# Designing a minibinder for a bacterial DNA polymerase beta domain protein

The binder covers a mixed surface on the target, a region of a bacterial DNA polymerase beta domain protein. One helix offers leucines and a methionine near its start and acidic side chains farther along. Beside it lie a strand with accessible backbone groups and further acidic residues.

Target sequence: MNLPELTPAQKRLVEELCRRHFVRRLALFGSFARGEGREGSDVDLLVSFLEDREPGLLGLMALQEDLGEAFGRTVDLHTPEDLSRFFRDRVVREAVDLLGLVLR

Starting binder, 92 residues in four helices: SRKVVSIQELIELAKELLASESSEEFERILEEKNREWAGSFLGTEVAREAGRVLARALKKAKVAGAEERKRILRQLIKDLKAYREEERRLAQ

A model of the two together, with the target as the first chain:
Amino acid sequence: MNLPELTPAQKRLVEELCRRHFVRRLALFGSFARGEGREGSDVDLLVSFLEDREPGLLGLMALQEDLGEAFGRTVDLHTPEDLSRFFRDRVVREAVDLLGLVLR
Amino acid sequence: SRKVVSIQELIELAKELLASESSEEFERILEEKNREWAGSFLGTEVAREAGRVLARALKKAKVAGAEERKRILRQLIKDLKAYREEERRLAQ
């Protein structure tokens, strides 16, 4: 299955979280991006931040938890550097941008 | 290269937070650790799950009164120790 479309309220919450945390890109990958997700599947998200705004580990974990609440599903949040070198370039290229966020 | 943060290091943070004497000290500890762990990551699936439990506990602890915060942090330490044991078991 594809990821269910976020409600307008969920979109606003995600956008506010992204603004607050200086997110440059938030994108879907993994099973939901391929239309292979299941009702219990985690939401795999790729995140990048504005230059010099990358959070530390605790900040990233907090954002992951908050996004999970907004999606109503467990979120597995990754930066490009967290991904296996084997898959990294493909995932970054093929991830599906959420809510059209392109912030600079 | 990037620093791997262990579950033991998560336990030590929780203990330091539990020992804090004020909300101001609690927040200062978190801010300092976040800077120390800039660019760091959790290296195993078990450690990542421990990180989720930590994040949920800290969110609650930030808005809790002093006694409830201590209770949350004590339970967090117990939970993190269980994750550490699981990670050790899987590494055998």

Every structure here is predicted and every binding outcome is inferred from those predictions, with nothing measured.

Each variant is made from the incumbent, the best design so far, and its swaps carry forward only if it becomes the new incumbent. Residues belong to the binder unless marked as the target's.

## Variant 1

Q: Arg56, in helix 3, packs against target Glu65 and forms a salt bridge with it. Is there any binding benefit from leucine in place of Arg56?

A: None; it is a predicted liability. Leucine still touches target Glu65 but cannot pair with its charge, which probably explains the loss.

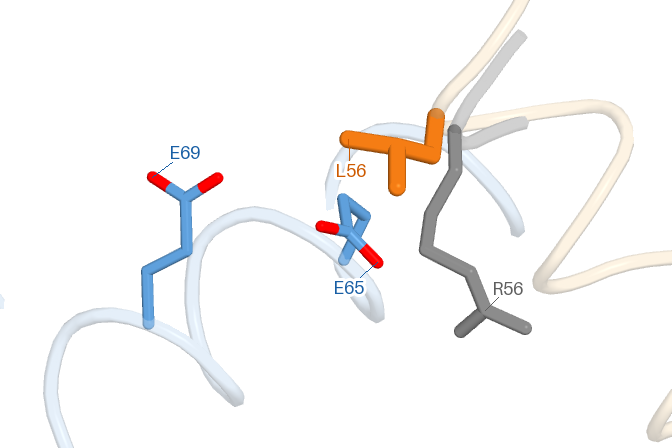
Leucine in place of Arg56 near target Glu65 and Glu69, with the old side chain gray, the new one orange and target residues blue. The close-ups each come from a single predicted structure, whose polar contacts are dashed; a bond that most other predictions lack is treated as absent in the text.

## Variant 2

Q: Is binding preserved, improved or reduced with glutamate in place of Lys15 and alanine in place of Leu17, helix 1 residues without steady target contact?

A: Improved, in the prediction, and this becomes the incumbent. Neither new residue reaches the target, though Leu30 replaces Lys33 against target Leu58. The contacts do not clearly explain the gain.

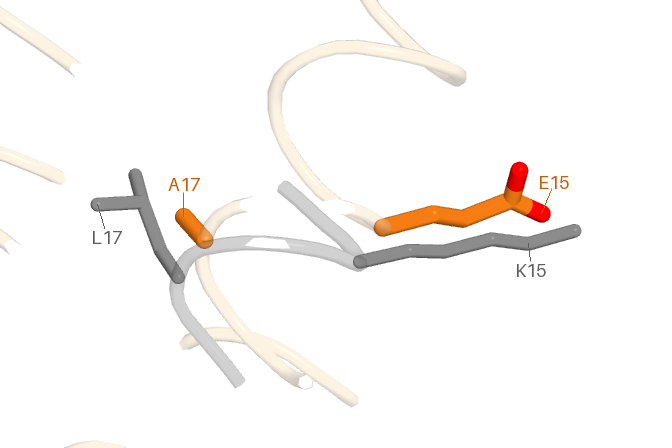
Glutamate in place of Lys15 and alanine in place of Leu17, with no target residue close enough to draw.

## Variant 3

Q: Leu10, in helix 1, makes no lasting target contact. Does methionine in place of Leu10 improve or worsen binding?

A: It worsens predicted binding. Methionine also stays off the target, while Lys33 returns to target Leu58. The cause may lie in the binder's own packing.

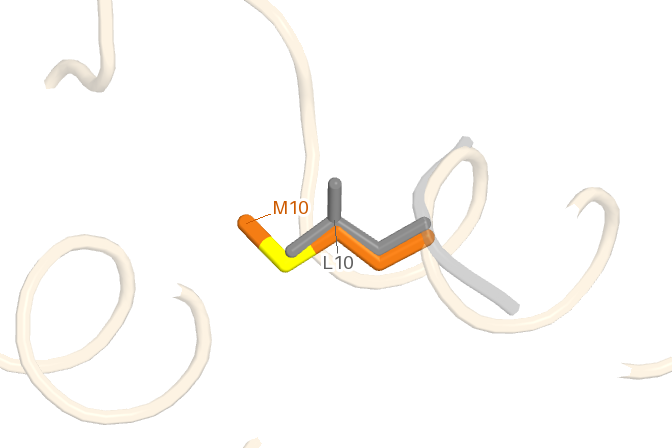
Methionine in place of Leu10, with no target residue nearby.

## Variant 4

Q: Asn34, in helix 2, hydrogen-bonds to the backbone of target Gly56, Leu57, Leu58 and Gly59. With leucine in place of Asn34, does the binder attach better?

A: No, it is predicted to attach far less well, and no reliable bound arrangement emerges. Backbone groups at a helix's start need hydrogen-bond partners, so the asparagine probably caps the target helix, which leucine cannot do.

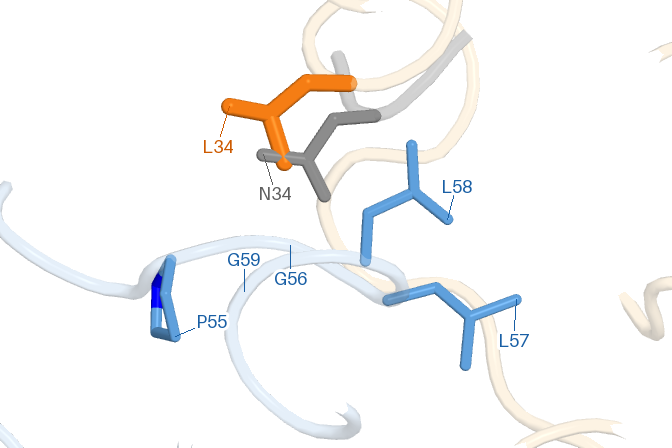
Leucine in place of Asn34 beside target Pro55 through Gly59.

## Variant 5

Q: Ala38, in a loop, just grazes target Gly56. What does phenylalanine in place of Ala38 do to binding?

A: Nothing notable; predicted binding holds steady and the incumbent stays. The ring rests against target Glu54 and Pro55, but extra contact at this edge apparently adds little.

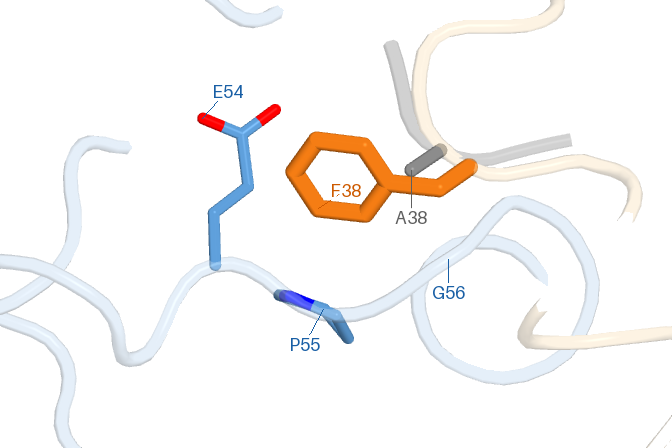
Phenylalanine in place of Ala38 near target Glu54, Pro55 and Gly56.

## Variant 6

Q: In helix 3, Leu54 brushes target Leu58, and Lys59 forms salt bridges with target Asp66 and Glu69. Is there any benefit from phenylalanine in place of Leu54 with leucine in place of Lys59?

A: None; the pair is a large predicted liability. Phe54 meets target Leu58 and Met61, but Leu59 loses the salt bridges, and Arg48 loses its hydrogen bond to target Leu77. Lost charge, added bulk or both could be responsible.

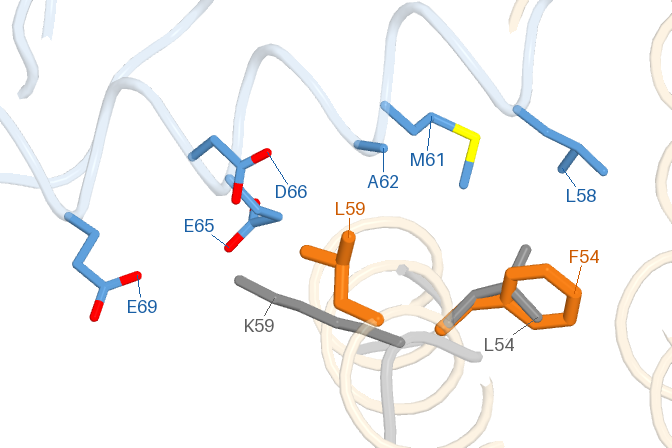
Leucine in place of Lys59 and phenylalanine in place of Leu54, with target Leu58, Met61, Asp66 and Glu69.

## Variant 7

Q: Is binding preserved, improved or reduced with arginine in place of Lys59, the partner of target Asp66 and Glu69?

A: Preserved, as modelled, so the incumbent stays. Arginine makes the same salt bridges, suggesting that positive charge matters here more than exact shape.

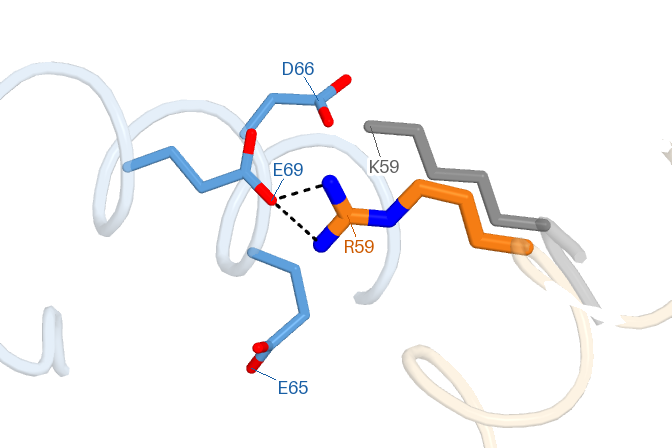
Arginine in place of Lys59 near target Glu65, Asp66 and Glu69.

## Variant 8

Q: Loop residue Arg2 engages target Glu81 and Asp82, and Ala38 grazes target Gly56. In helix 3, Arg52 holds target Thr74, Val75 and Asp76, while Arg56 pairs with target Glu65. Does the binder attach better with lysine in place of Arg2, asparagine in place of Ala38, tyrosine in place of Arg52 and histidine in place of Arg56?

A: No, predicted attachment is much poorer. Lys2 loses steady contact and Asn38 makes little. Tyr52 packs against target Gln64, Glu65 and Thr74 without the former polar bonds, and His56 trades its salt bridge for a hydrogen bond. Lost charge pairing is a likely cause, though no swap is isolated.

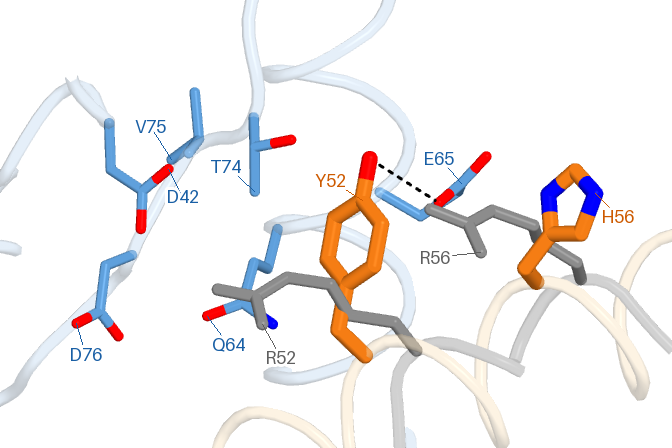
Tyrosine in place of Arg52 and histidine in place of Arg56, near target Gln64, Glu65, Thr74 and Asp76.

## Variant 9

Q: Val63 in helix 3 and Glu87 in helix 4 lack steady target contact. What do glutamate in place of Val63 and aspartate in place of Glu87 do to binding?

A: Nothing notable is predicted, probably because both remain off the interface. The incumbent stays.

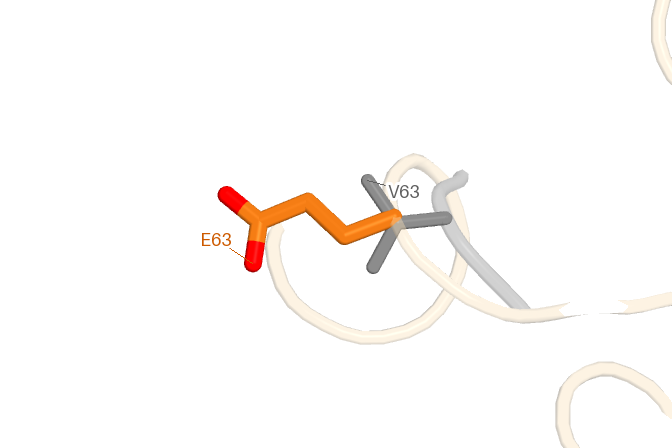
Glutamate in place of Val63, with no target residue in range.

## Variant 10

Q: Lys33, in helix 2, and Leu54 lightly touch target Leu58. In helix 3, Arg48 and Arg52 pair with target Asp76 and hydrogen-bond to its strand's backbone. What happens to binding with glutamate in place of Lys33, lysine in place of Arg48, glutamine in place of Arg52 and phenylalanine in place of Leu54?

A: Predicted binding weakens sharply, leaving no dependable placement on the target. Losing the arginines' hold on the strand is a plausible cause, but the other swaps may contribute.

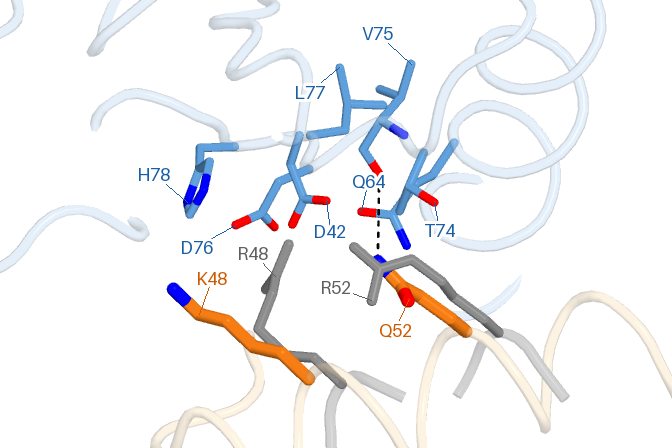
Glutamine in place of Arg52 and lysine in place of Arg48 beside target Thr74 through His78.

## Variant 11

Q: Trp37, in helix 2, lies against target Leu57 and Leu58, while loop residue Ser40 skims target Leu57. Is there any benefit from methionine in place of Trp37 with tryptophan in place of Ser40?

A: None; the computed cost is large. Met37 keeps only target Leu57, and Trp40 hardly reaches it. The relocated ring apparently cannot replace the original's broad cover of the leucines.

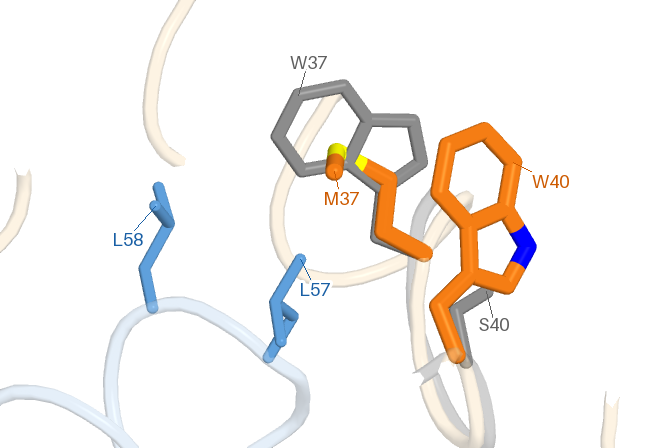
Methionine in place of Trp37 and tryptophan in place of Ser40, with target Leu57 and Leu58.

## Variant 12

Q: Is binding preserved, improved or reduced with phenylalanine in place of Asn34, which hydrogen-bonds to the target backbone from Gly56 to Gly59?

A: Greatly reduced, in the prediction, with no trustworthy complex. Like leucine, phenylalanine lacks a side-chain amide, which again points to the hydrogen bonds.

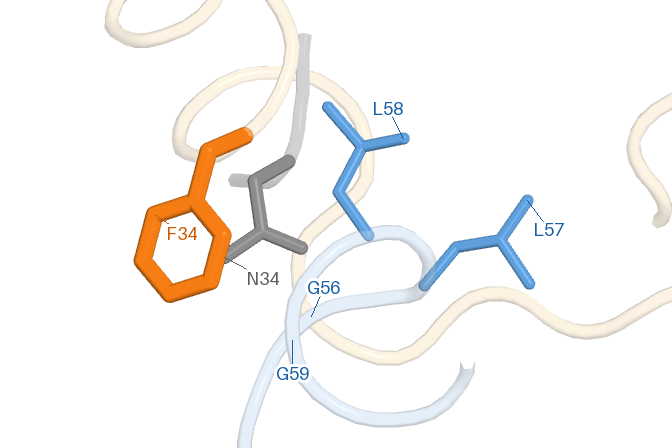
Phenylalanine in place of Asn34 beside target Gly56 through Gly59.

## Variant 13

Q: In the loop after helix 2, Phe41 brushes target Leu57 and Asp82, and Leu42 packs against target Leu57. Do isoleucine in place of Phe41 and glutamate in place of Leu42 improve or worsen binding?

A: They worsen modelled binding severely, and the binder's position becomes uncertain. A charge beside the target's leucine is probably costly, though losing the aromatic ring may also matter.

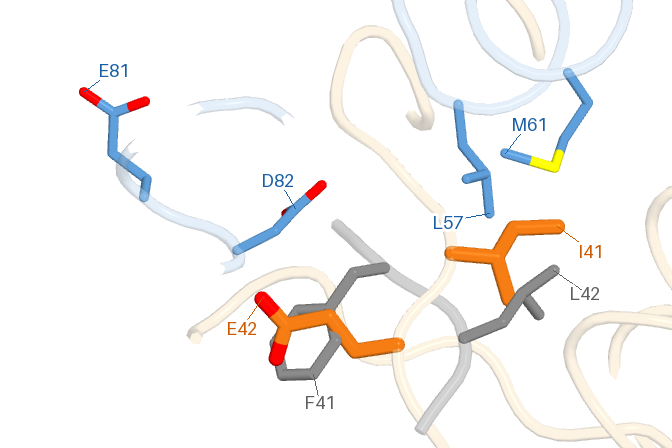
Glutamate in place of Leu42 and isoleucine in place of Phe41, laid onto the earlier design's pose near target Leu57, Met61, Glu81 and Asp82.

## Variant 14

Q: Ala38 and Leu54 graze target Gly56 and Leu58 respectively, while Lys60 and Lys62, in helix 3, make no steady contact. Does the binder attach better with serine in place of Ala38, valine in place of Leu54, glutamate in place of Lys60 and arginine in place of Lys62?

A: Yes, it is predicted to attach better and becomes the incumbent. Val54 and the unchanged Leu42 now pack against target Met61, while the other swaps add no contacts. A closer fit around that methionine may help, but no single swap can take the credit.

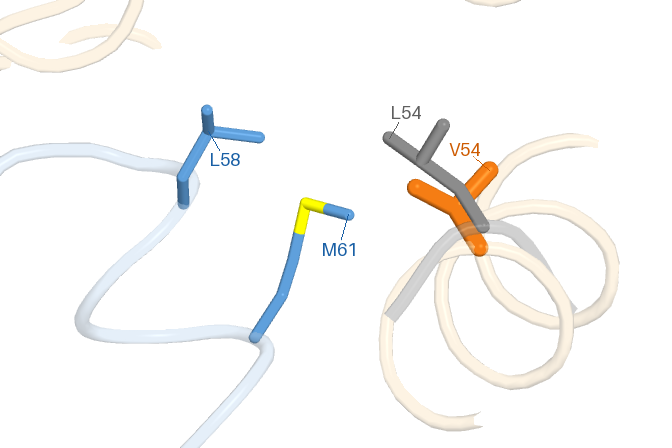
Valine in place of Leu54 near target Leu58 and Met61.

## Variant 15

Q: Ala55, in helix 3, sits against target Met61. What does leucine in place of Ala55 do to binding?

A: It weakens predicted binding greatly, and no convincing complex forms. The space beside the methionine probably fits a methyl group and little more.

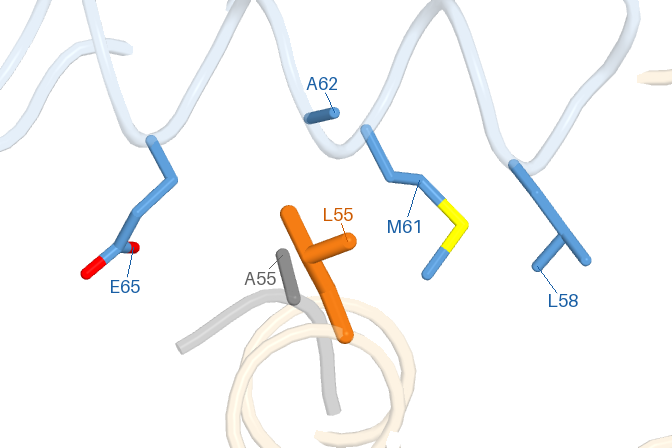
Leucine in place of Ala55 among target Leu58, Met61, Ala62 and Glu65.

## Variant 16

Q: Arg2 engages target Glu81 and Asp82, and Arg48 holds target Asp76 and Leu77. Leu42 touches target Leu57 and, like Ala55, target Met61. Is there any benefit from asparagine in place of both Arg2 and Arg48, methionine in place of Leu42 and tryptophan in place of Ala55?

A: None; together they are a major predicted liability. The binder sits differently, with Trp55 against target Leu57, Leu60, Met61 and Leu77, and the replaced arginines' salt bridges gone. Tryptophan's bulk may force the shift, although lost polar anchors could contribute.

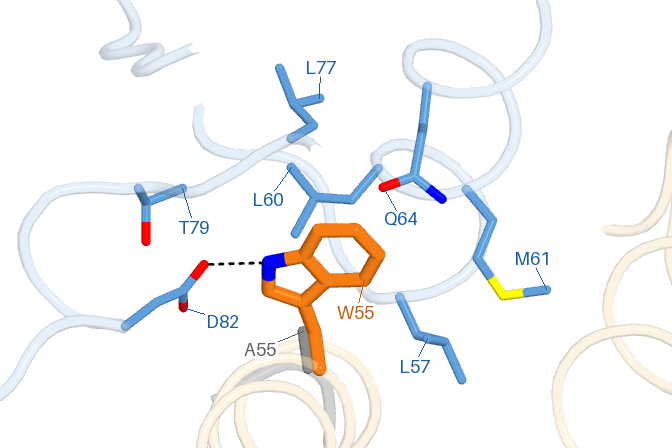
Tryptophan in place of Ala55, with the old binder laid onto the new pose near target Leu57, Leu60, Met61, Leu77 and Asp82.

## Variant 17

Q: Leu30, in helix 2, contacts target Leu58, Ser38 skims target Gly56, and Arg48 and Arg52 grip the target strand. Is binding preserved, improved or reduced with isoleucine in place of Leu30, aspartate in place of Ser38, methionine in place of Arg48 and lysine in place of Arg52?

A: Much reduced, as computed. Ile30 and Asp38 scarcely reach the target, and Met48 has no steady contact. Lys52 pairs with target Asp42 and Asp76, but the hydrogen bonds to the strand's backbone vanish, which may explain part of the loss.

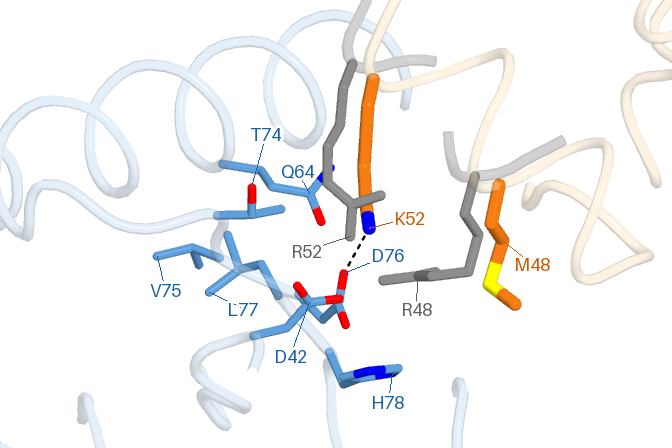
Lysine in place of Arg52 and methionine in place of Arg48, near target Asp42 and Thr74 through His78.

## Variant 18

Q: Loop residue Ser40 only brushes target Leu57. Does alanine in place of Ser40 improve or worsen binding?

A: It improves predicted binding, giving a new incumbent. Ala40 packs against target Leu57, Lys33 regains target Leu58, and Leu42 leaves target Met61. A small nonpolar side chain probably suits the leucine better than a hydroxyl does.

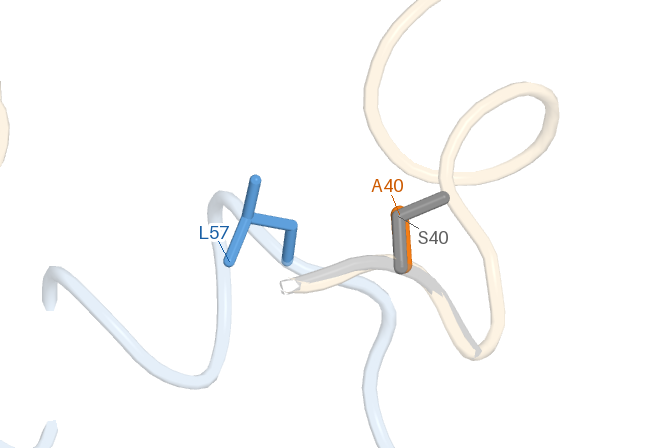
Alanine in place of Ser40 beside target Leu57.

## Variant 19

Q: Does the binder attach better with alanine in place of Ser23, threonine in place of Val63, glycine in place of Ala66 and aspartate in place of Glu87? These positions, in helices 2 to 4, have no steady target contact.

A: No, predicted attachment is about as before, and the incumbent stays. The new residues also miss the target, which likely explains the neutral result.

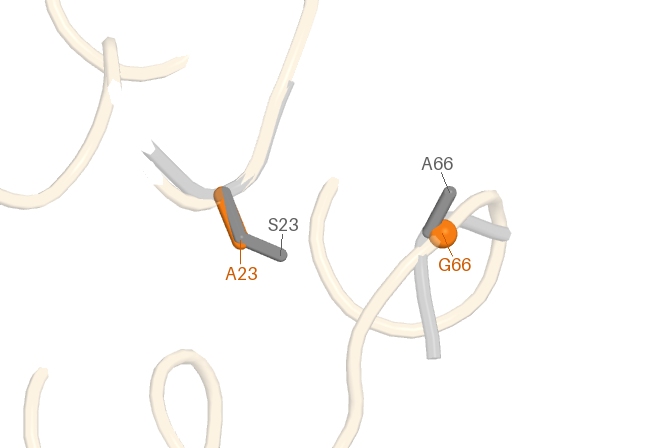
Alanine in place of Ser23 and glycine in place of Ala66, with no target residue nearby.

## The final design

The best design is variant 18, carrying Glu15, Ala17, Ser38, Ala40, Val54, Glu60 and Arg62. It is predicted to bind far better than the starting binder, with a confidently modelled interface.

Final sequence: SRKVVSIQELIELAEEALASESSEEFERILEEKNREWSGAFLGTEVAREAGRVVARALKEARVAGAEERKRILRQLIKDLKAYREEERRLAQ

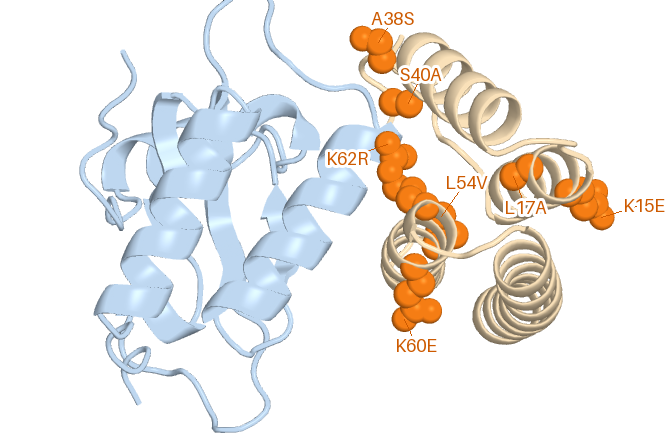
The final complex, with the target pale blue, the binder pale orange and side chains that differ from the start as orange spheres.

## What this target wants

At the start of the target helix, the predictions favor Asn34 for backbone hydrogen bonds, with nonpolar Trp37, Leu42 and a small Ala40 covering the patch at target Leu57 and Leu58. Against target Met61 they favor compact side chains, namely Ala55 and possibly Val54.

Around this core they favor positive charge: Arg56 for target Glu65, lysine or arginine at binder position 59 for target Asp66 and Glu69, Arg48 and Arg52 for target Asp76 and its strand, and Arg2 for target Asp82. Support for binder positions 2, 37, 42, 48, 52 and 54 is less certain, since they change only in combination.

The predictions argue against hydrophobic replacements for Asn34, added bulk at Ala55, giving up salt bridges, and probably an acidic side chain against target Leu57.